Side-chain changes in a minibinder against CpcD

The target is CpcD from the Terrabacteria group.

Target sequence: MPSIESPVQICCPRLPLAIYREVRAHLRQVEGVEVELLPQMSLQFDYLQSQVGGIDIRYTQAATTQSVERVGQILAYYGDRYGSWQAI

Starting binder sequence: GKRLITEEDAREIAKHVFNGGGDYEAIKKFGINTKKLIDELAQDFRNELLRYAKEKNVELSEKTLEEIVELMRKIIEEAIKEHQ

Co-folded model of the target and the binder:
């Protein structure tokens, strides 16, 4: 049967690309957490526009309640500084 | 024809990968492993450089790619140290 735990998919529209990459790195260091950046469609070849539309966060069997809490703390930090996270 | 990727091209790509710099207070606050962070950023930069070369029709040898990625890794390391 498929897992009833769906990935958490969220975005922070004004978050700089470099900070998205930093958030991914922070979250990946939390036990039991897998993170990937979600693409944003772009018709431009210029790297001046963001190429990230959000992040995909998944919890493995190694994740604990502390893992979930730490993810929340990290996301809250960036949300407070860069703008609230929105569900996709 | 394809043109060779220049140092300026690489710096422009690096600017996008490293756009806005890092949130160095976050790095300190959460005790992030900076070696792992640098490894991930360097891998992202490698991927973006390959995509840039394809999109701009720029020839990029594997040797040149590795040299540029190593330079970027050192730049990232220095930037993190300057804020630690």
């Amino acid at each position: 049967m498929p897992s009833i735990e769906s990935p958490v998919q969220i975005c922070c529209p004004r978050l700089p690309l470099a900070i998205y990459r930093e958030v991914r790195a922070h979250l990946r260091q939390v036990e039991g957490v897998e993170v990937e950046l979600l693409p944003q469609m772009s018709l431009q070849f210029d790297y001046l526009q963001s190429q990230v539309g959000g992040i995909d966060i998944r919890y493995t069997q190694a994740a604990t309640t502390q893992s979930v809490e730490r993810v929340g703390q990290i996301l809250a930090y960036y949300g407070d500084r860069y703008g609230s996270w929105q569900a996709i | 024809g394809k043109r060779l990727i220049t140092e300026e091209d690489a710096r422009e790509i690096a600017k996008h990968v490293f756009n806005g710099g890092g949130d160095y207070e976050a790095i300190k606050k959460f005790g992030i492993n900076t070696k792992k962070l640098i490894d991930e950023l360097a891998q992202d930069f490698r991927n973006e450089l390959l995509r840039y070369a394809k999109e701009k029709n720029v020839e990029l040898s594997e040797k040149t790619l590795e040299e540029i990625v190593e330079l970027m890794r050192k730049i990232i390391e220095e930037a993190i140290k300057e804020h630690q």

All structures and outcomes here are computed, from predictions of the binding interface, and none is measured.

1. The first mutant has aspartate in place of Glu25 and valine in place of Phe30, both in binder helix 2. Glu25 only grazes target Tyr77, while Phe30 lies against target His26, Arg70, Gln73, Ile74 and Tyr77. Predicted affinity is lower, so the starting sequence remains the working design. The mutant cannot be placed reliably on the target; losing the aromatic ring is a plausible cause, but the two changes are not separated.

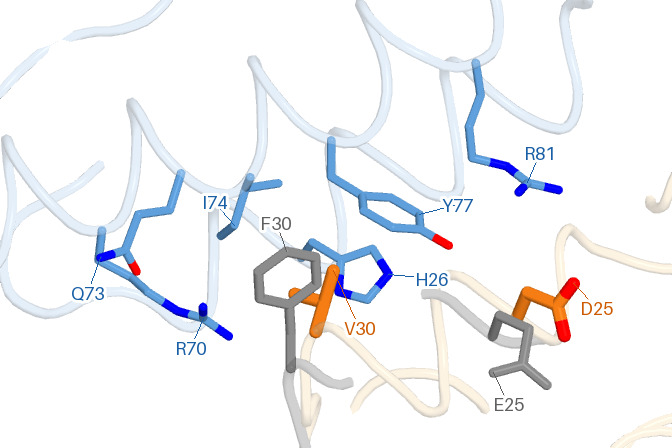
Valine in place of Phe30 and aspartate in place of Glu25 near target His26, Ile74 and Tyr77, with old side chains gray, new ones orange and target residues blue. Dashes in these pictures mark polar contacts in a single prediction; the text follows the consensus of the predictions, so the two can differ.

2. This mutant carries leucine in place of Asn33 and phenylalanine in place of Glu55. The loop residue Asn33 makes a backbone hydrogen bond with target Gln29, and Glu55, in helix 3, has no consistent partner. Computed binding goes down. No dependable bound arrangement emerges, leaving the cause open.

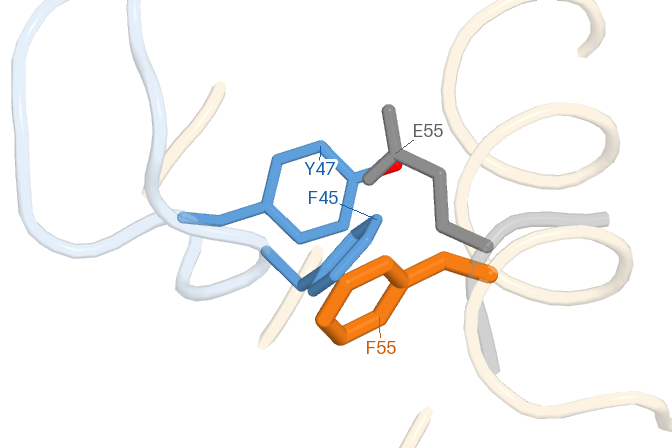
Phenylalanine in place of Glu55, overlaid on the earlier design's pose, near target Phe45 and Tyr47.

3. Alanine goes in place of Val17, a helix 1 residue that brushes target Ala18 and Arg21. Predicted affinity is essentially unchanged, and valine stays. Alanine keeps the same faint contacts, suggesting that valine's extra carbons add little here.

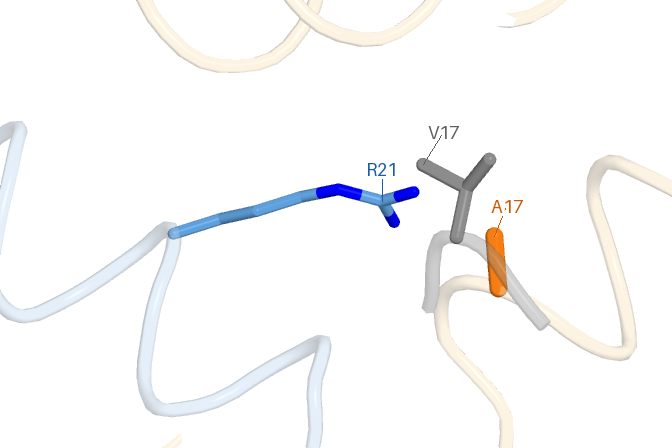
Alanine in place of Val17, beside target Arg21.

4. Alanine in place of Phe30 removes the ring that rests among target His26, Arg70, Gln73, Ile74 and Tyr77. The change is predicted to weaken binding. The binder's position becomes uncertain, and because nothing else is altered, the loss traces to Phe30. A methyl group probably cannot cover the aromatic and aliphatic surface that a phenyl ring spans.

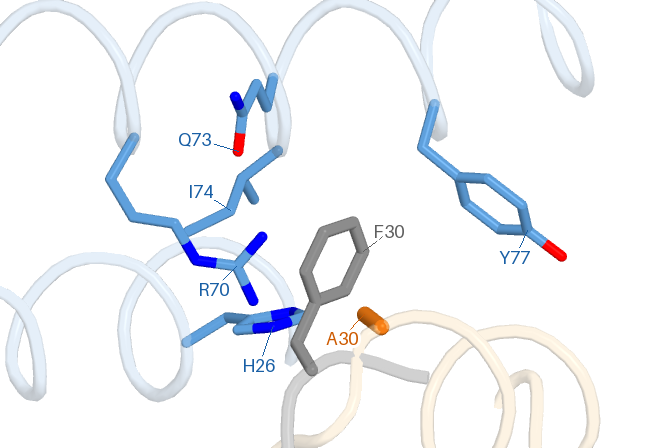
Alanine in place of Phe30, with target His26, Arg70, Gln73, Ile74 and Tyr77.

5. Helix 3 receives lysine in place of Leu37 and glutamate in place of Leu41. Leu37 lightly touches target Ala25 and Gln29, and Leu41 just reaches target Arg21. Predicted affinity decreases sharply. There is no trustworthy model of the complex, but the leucines may support the binder's own packing, where burying a charge would be costly.

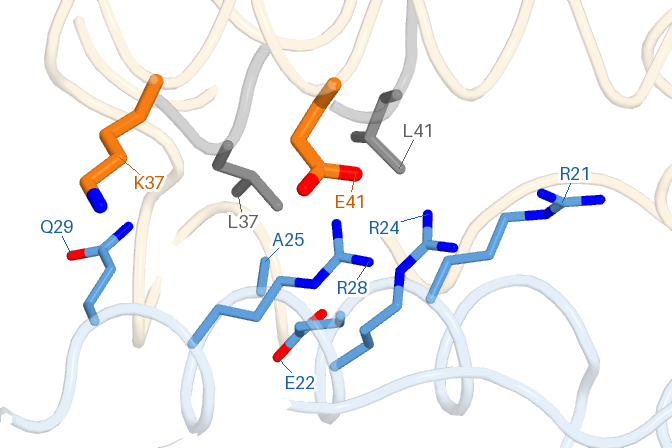
Lysine in place of Leu37 and glutamate in place of Leu41, overlaid on the earlier design's pose, near target Arg21, Ala25 and Gln29.

6. Aspartate in place of Glu48 shortens a helix 3 side chain that forms a salt bridge with target Arg21. Predicted affinity is much higher, and this mutant becomes the working design. The bridge persists, binder Val17 now meets target Leu17, and binder Asp23 meets target Tyr78, although binder Arg51 comes near the like charge of Arg21. The shorter acid may let the binder settle closer while keeping its ion pair.

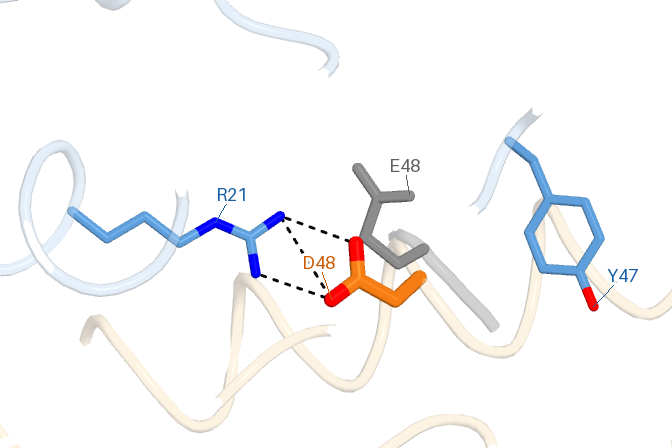
Aspartate in place of Glu48, with target Arg21 and Tyr47.

7. Alanine in place of Val17 is paired with alanine in place of Arg51. Val17 now rests on target Leu17; Arg51, in helix 3, lies against target Tyr47, hydrogen-bonds to target Gln51 and sits near target Arg21. Computed binding holds about level, and neither change is kept. Ala51 has no lasting contact and Ala17 only faint ones, while binder His16 and Glu55 pick up Tyr47. These gains, with less charge repulsion, may offset the losses.

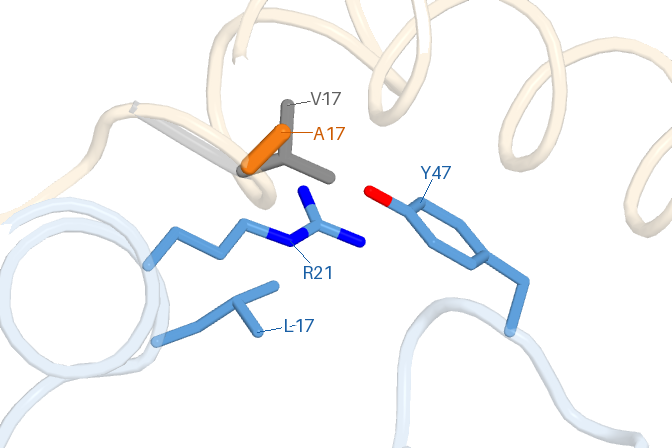
Alanine in place of Val17, with target Leu17, Arg21 and Tyr47.

8. The next mutant has alanine in place of Asp44, a helix 3 residue that leans on target Arg21 and forms salt bridges with it and target Arg24. Predicted affinity decreases. Alanine still touches Arg21 but loses both bridges, which suggests that the negative charge is what suits this basic patch.

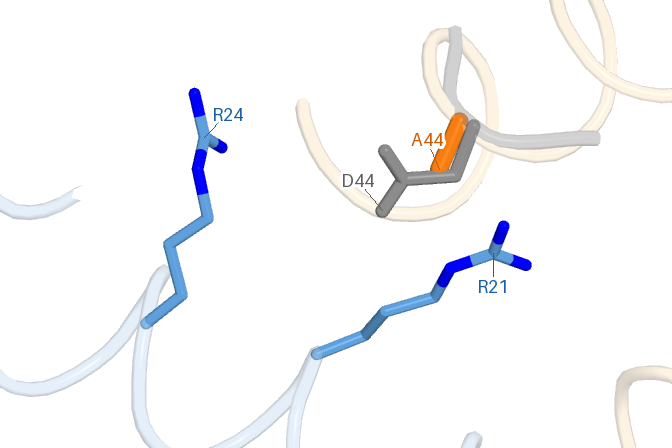
Alanine in place of Asp44, with target Arg21 and Arg24.

9. Valine in place of Phe30 comes with glutamate in place of Asp44, altering both the ring beside target His26 and Tyr77 and the acid paired with target Arg21 and Arg24. Computed binding goes down steeply. Valine keeps contact with target His26, Ile74 and Tyr77 and makes a backbone hydrogen bond with Arg70, but misses Gln73. Glutamate bridges only to Arg24, and binder Asp23 loses its hold on Tyr77. Reduced packing and a displaced charge could both contribute.

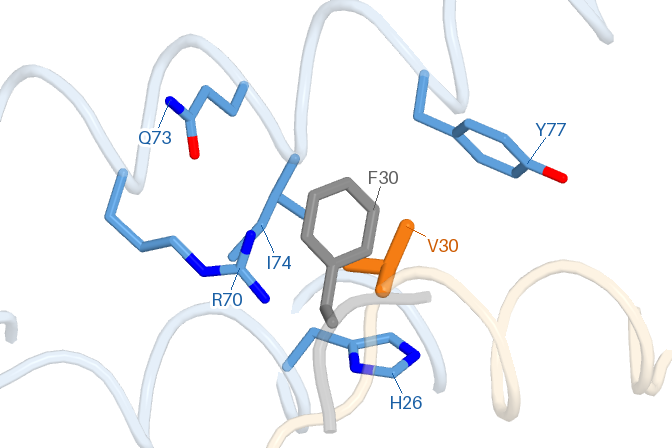
Valine in place of Phe30, with target His26, Arg70, Gln73, Ile74 and Tyr77.

10. This mutant has aspartate in place of Leu41, which skims target Arg21, and leucine in place of Arg51, which contacts target Tyr47 and Gln51. Predicted affinity is far lower. Leu51 rests on target Phe45, Asp41 forms no bridge with Arg21, and binder Glu40 loses its bridge to target Arg24. As in mutant 5, an acid at position 41 accompanies a large drop, hinting that the site needs a hydrophobic residue, though neither mutant isolates it.

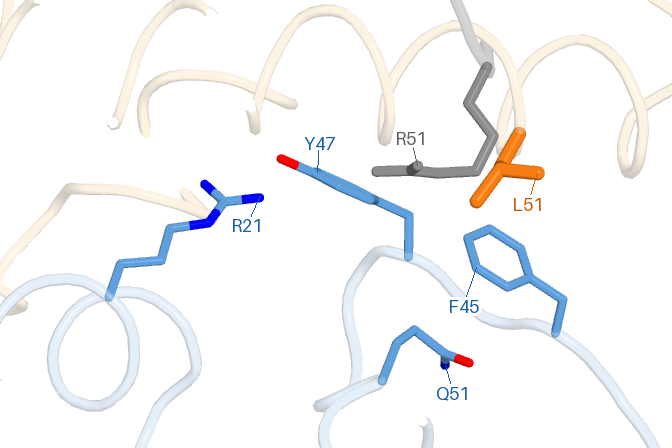
Leucine in place of Arg51, with target Arg21, Phe45, Tyr47 and Gln51.

11. Leucine goes in place of Gly22 and methionine in place of Arg51. The loop glycine makes a backbone hydrogen bond with target Glu22, and the arginine contacts target Tyr47 and Gln51, close to target Arg21. Predicted affinity increases, and both changes join the working design. Leu22 only brushes target Ala18, Ile19 and Glu22, and Met51 grazes Tyr47, so the contacts explain little. Relief of repulsion from Arg21 may help, but mutants 7 and 10 also remove that repulsion without a gain.

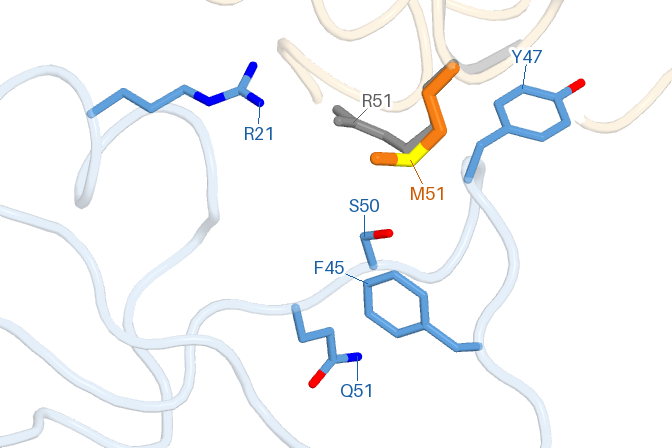
Methionine in place of Arg51, with target Arg21, Phe45, Tyr47 and Gln51.

12. Phenylalanine in place of Gly21 adds a ring at a loop position in slight contact with target Ala18 and Ile19. This is predicted to weaken binding. The ring makes no firmer contact, while binder Val17, Asp23 and Leu41 lose their packing against target Leu17, Tyr78 and Arg21, respectively. The loop may need glycine's small size or backbone freedom.

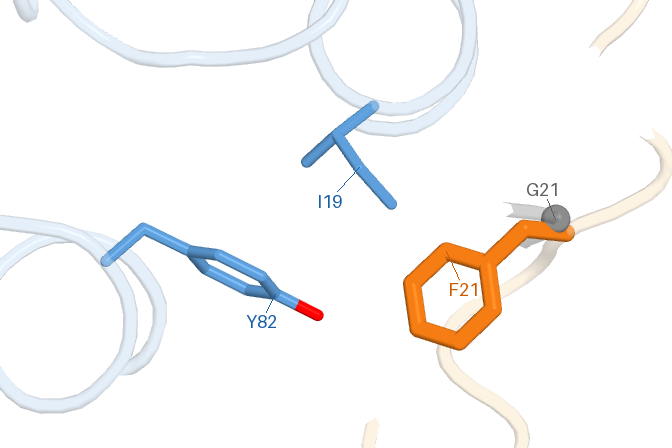
Phenylalanine in place of Gly21, near target Ile19 and Tyr82.

13. Isoleucine in place of Leu22 moves the branch point of a side chain that skims target Ala18, Ile19 and Glu22. Predicted affinity stays about the same, and leucine is retained. Isoleucine grazes only Glu22, binder Asp23 leaves target Tyr78, and binder Glu40 loses its bridge to target Arg24. The interface appears to tolerate these shifts.

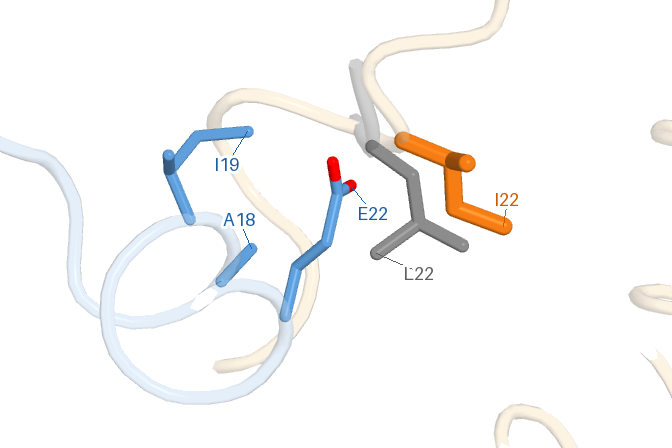
Isoleucine in place of Leu22, with target Ala18, Ile19 and Glu22.

14. Helix 3 takes valine in place of Glu55, which now just reaches target Phe45 and Tyr47. Computed binding hardly moves, and the change is not carried forward. Valine has only a glancing contact with Phe45, as expected of a position at the rim of the interface.

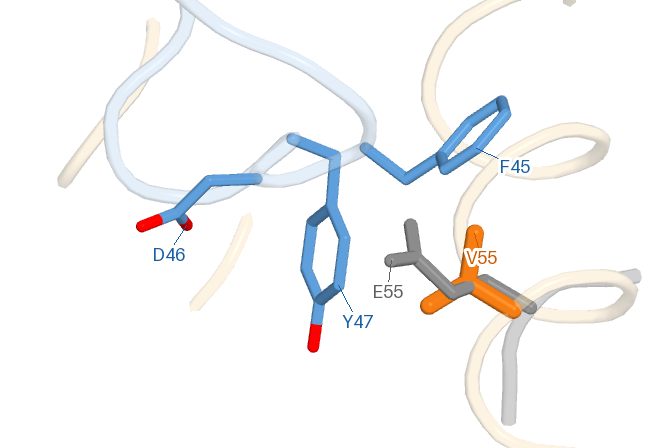
Valine in place of Glu55, near target Phe45, Asp46 and Tyr47.

15. Glutamine in place of Asn33 lengthens the loop residue that shares a backbone hydrogen bond with target Gln29. Predicted affinity is similar, so asparagine stays. Glutamine keeps the bond and adds packing against Gln29, and binder Ile27 and Ile32 gain contacts. Losses at binder Asp23, Ala26 and Leu41 may cancel the benefit.

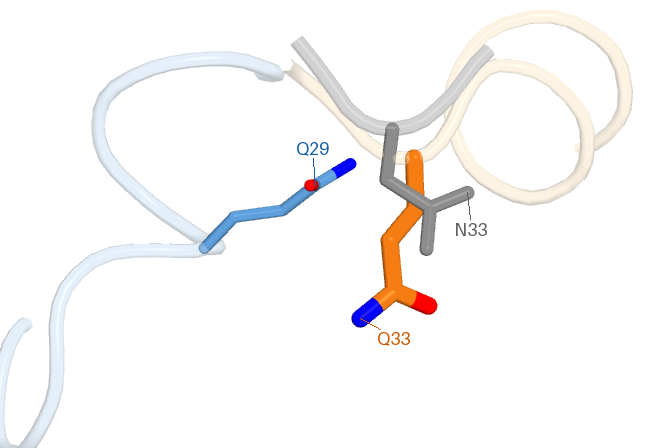
Glutamine in place of Asn33, beside target Gln29.

16. Aspartate in place of Asn33 puts a charge on the same partner of target Gln29. The change is predicted to leave binding much as it is, and the working design stands. The hydrogen bond survives again, probably because a backbone interaction depends little on which of these polar side chains is present.

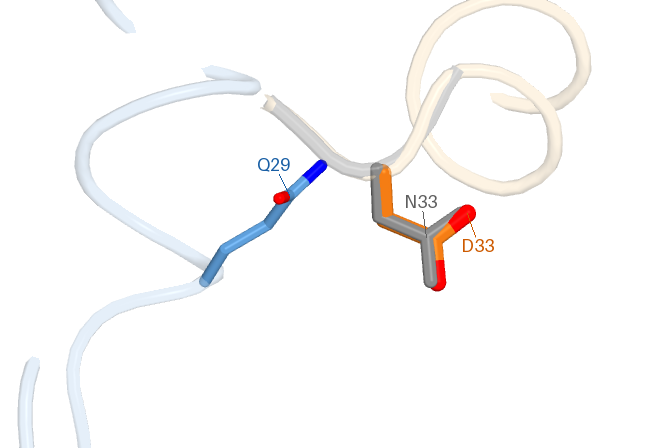
Aspartate in place of Asn33, beside target Gln29.

17. This mutant has isoleucine in place of Asp23 and asparagine in place of Asp44. From its loop, Asp23 hydrogen-bonds to target Tyr77 and Tyr82, touches Tyr78, forms a salt bridge with Arg81 and makes a backbone hydrogen bond with the like-charged Glu22. Asp44 rests on target Arg21 and bridges to target Arg24. Predicted affinity decreases greatly. Ile23 contacts only Glu22, and Asn44 stays against Arg21 but trades its bridge for a hydrogen bond. Binder Leu22 picks up Tyr77, Arg81 and Tyr82, apparently without making up for the two lost acids, whose shares cannot be separated.

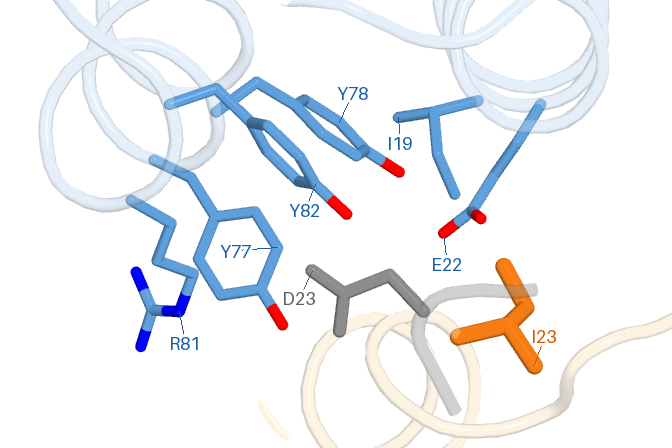
Isoleucine in place of Asp23, with target Glu22, Tyr77, Tyr78, Arg81 and Tyr82.

The best design overall is mutant 11, with leucine in place of Gly22, aspartate in place of Glu48 and methionine in place of Arg51. Its predicted affinity is much higher than that of the start, and its interface is modelled with confidence.

Final binder sequence: GKRLITEEDAREIAKHVFNGGLDYEAIKKFGINTKKLIDELAQDFRNDLLMYAKEKNVELSEKTLEEIVELMRKIIEEAIKEHQ

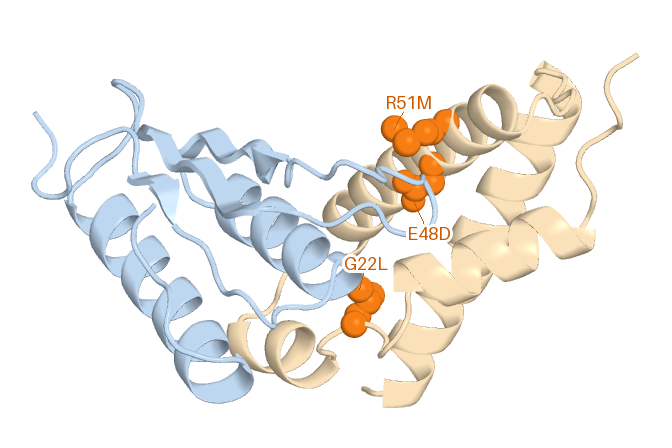
The whole final complex, with the target pale blue, the binder pale orange and the side chains that differ from the start as orange spheres.

The predictions favor a binder that lays acids along the target's basic helix: Glu40 facing target Arg24 and Arg28, Asp44 facing Arg21 and Arg24, and Asp48 facing Arg21. Length matters as well as charge, since aspartate does far better than glutamate at position 48. They also favor a broad aromatic side chain at binder position 30, against target His26, Ile74 and Tyr77, and probably an aspartate at 23 to engage target Tyr77, Arg81 and Tyr82. Binder Leu22 and Met51 are favored as a pair, while positions 17, 33 and 55 tolerate the single changes tried. The things to avoid in the binder are shrinking Phe30, removing the charge of Asp44, putting a bulky ring at Gly21 and, on the evidence of paired changes only, making Asp23 hydrophobic or placing charges at Leu37 and Leu41.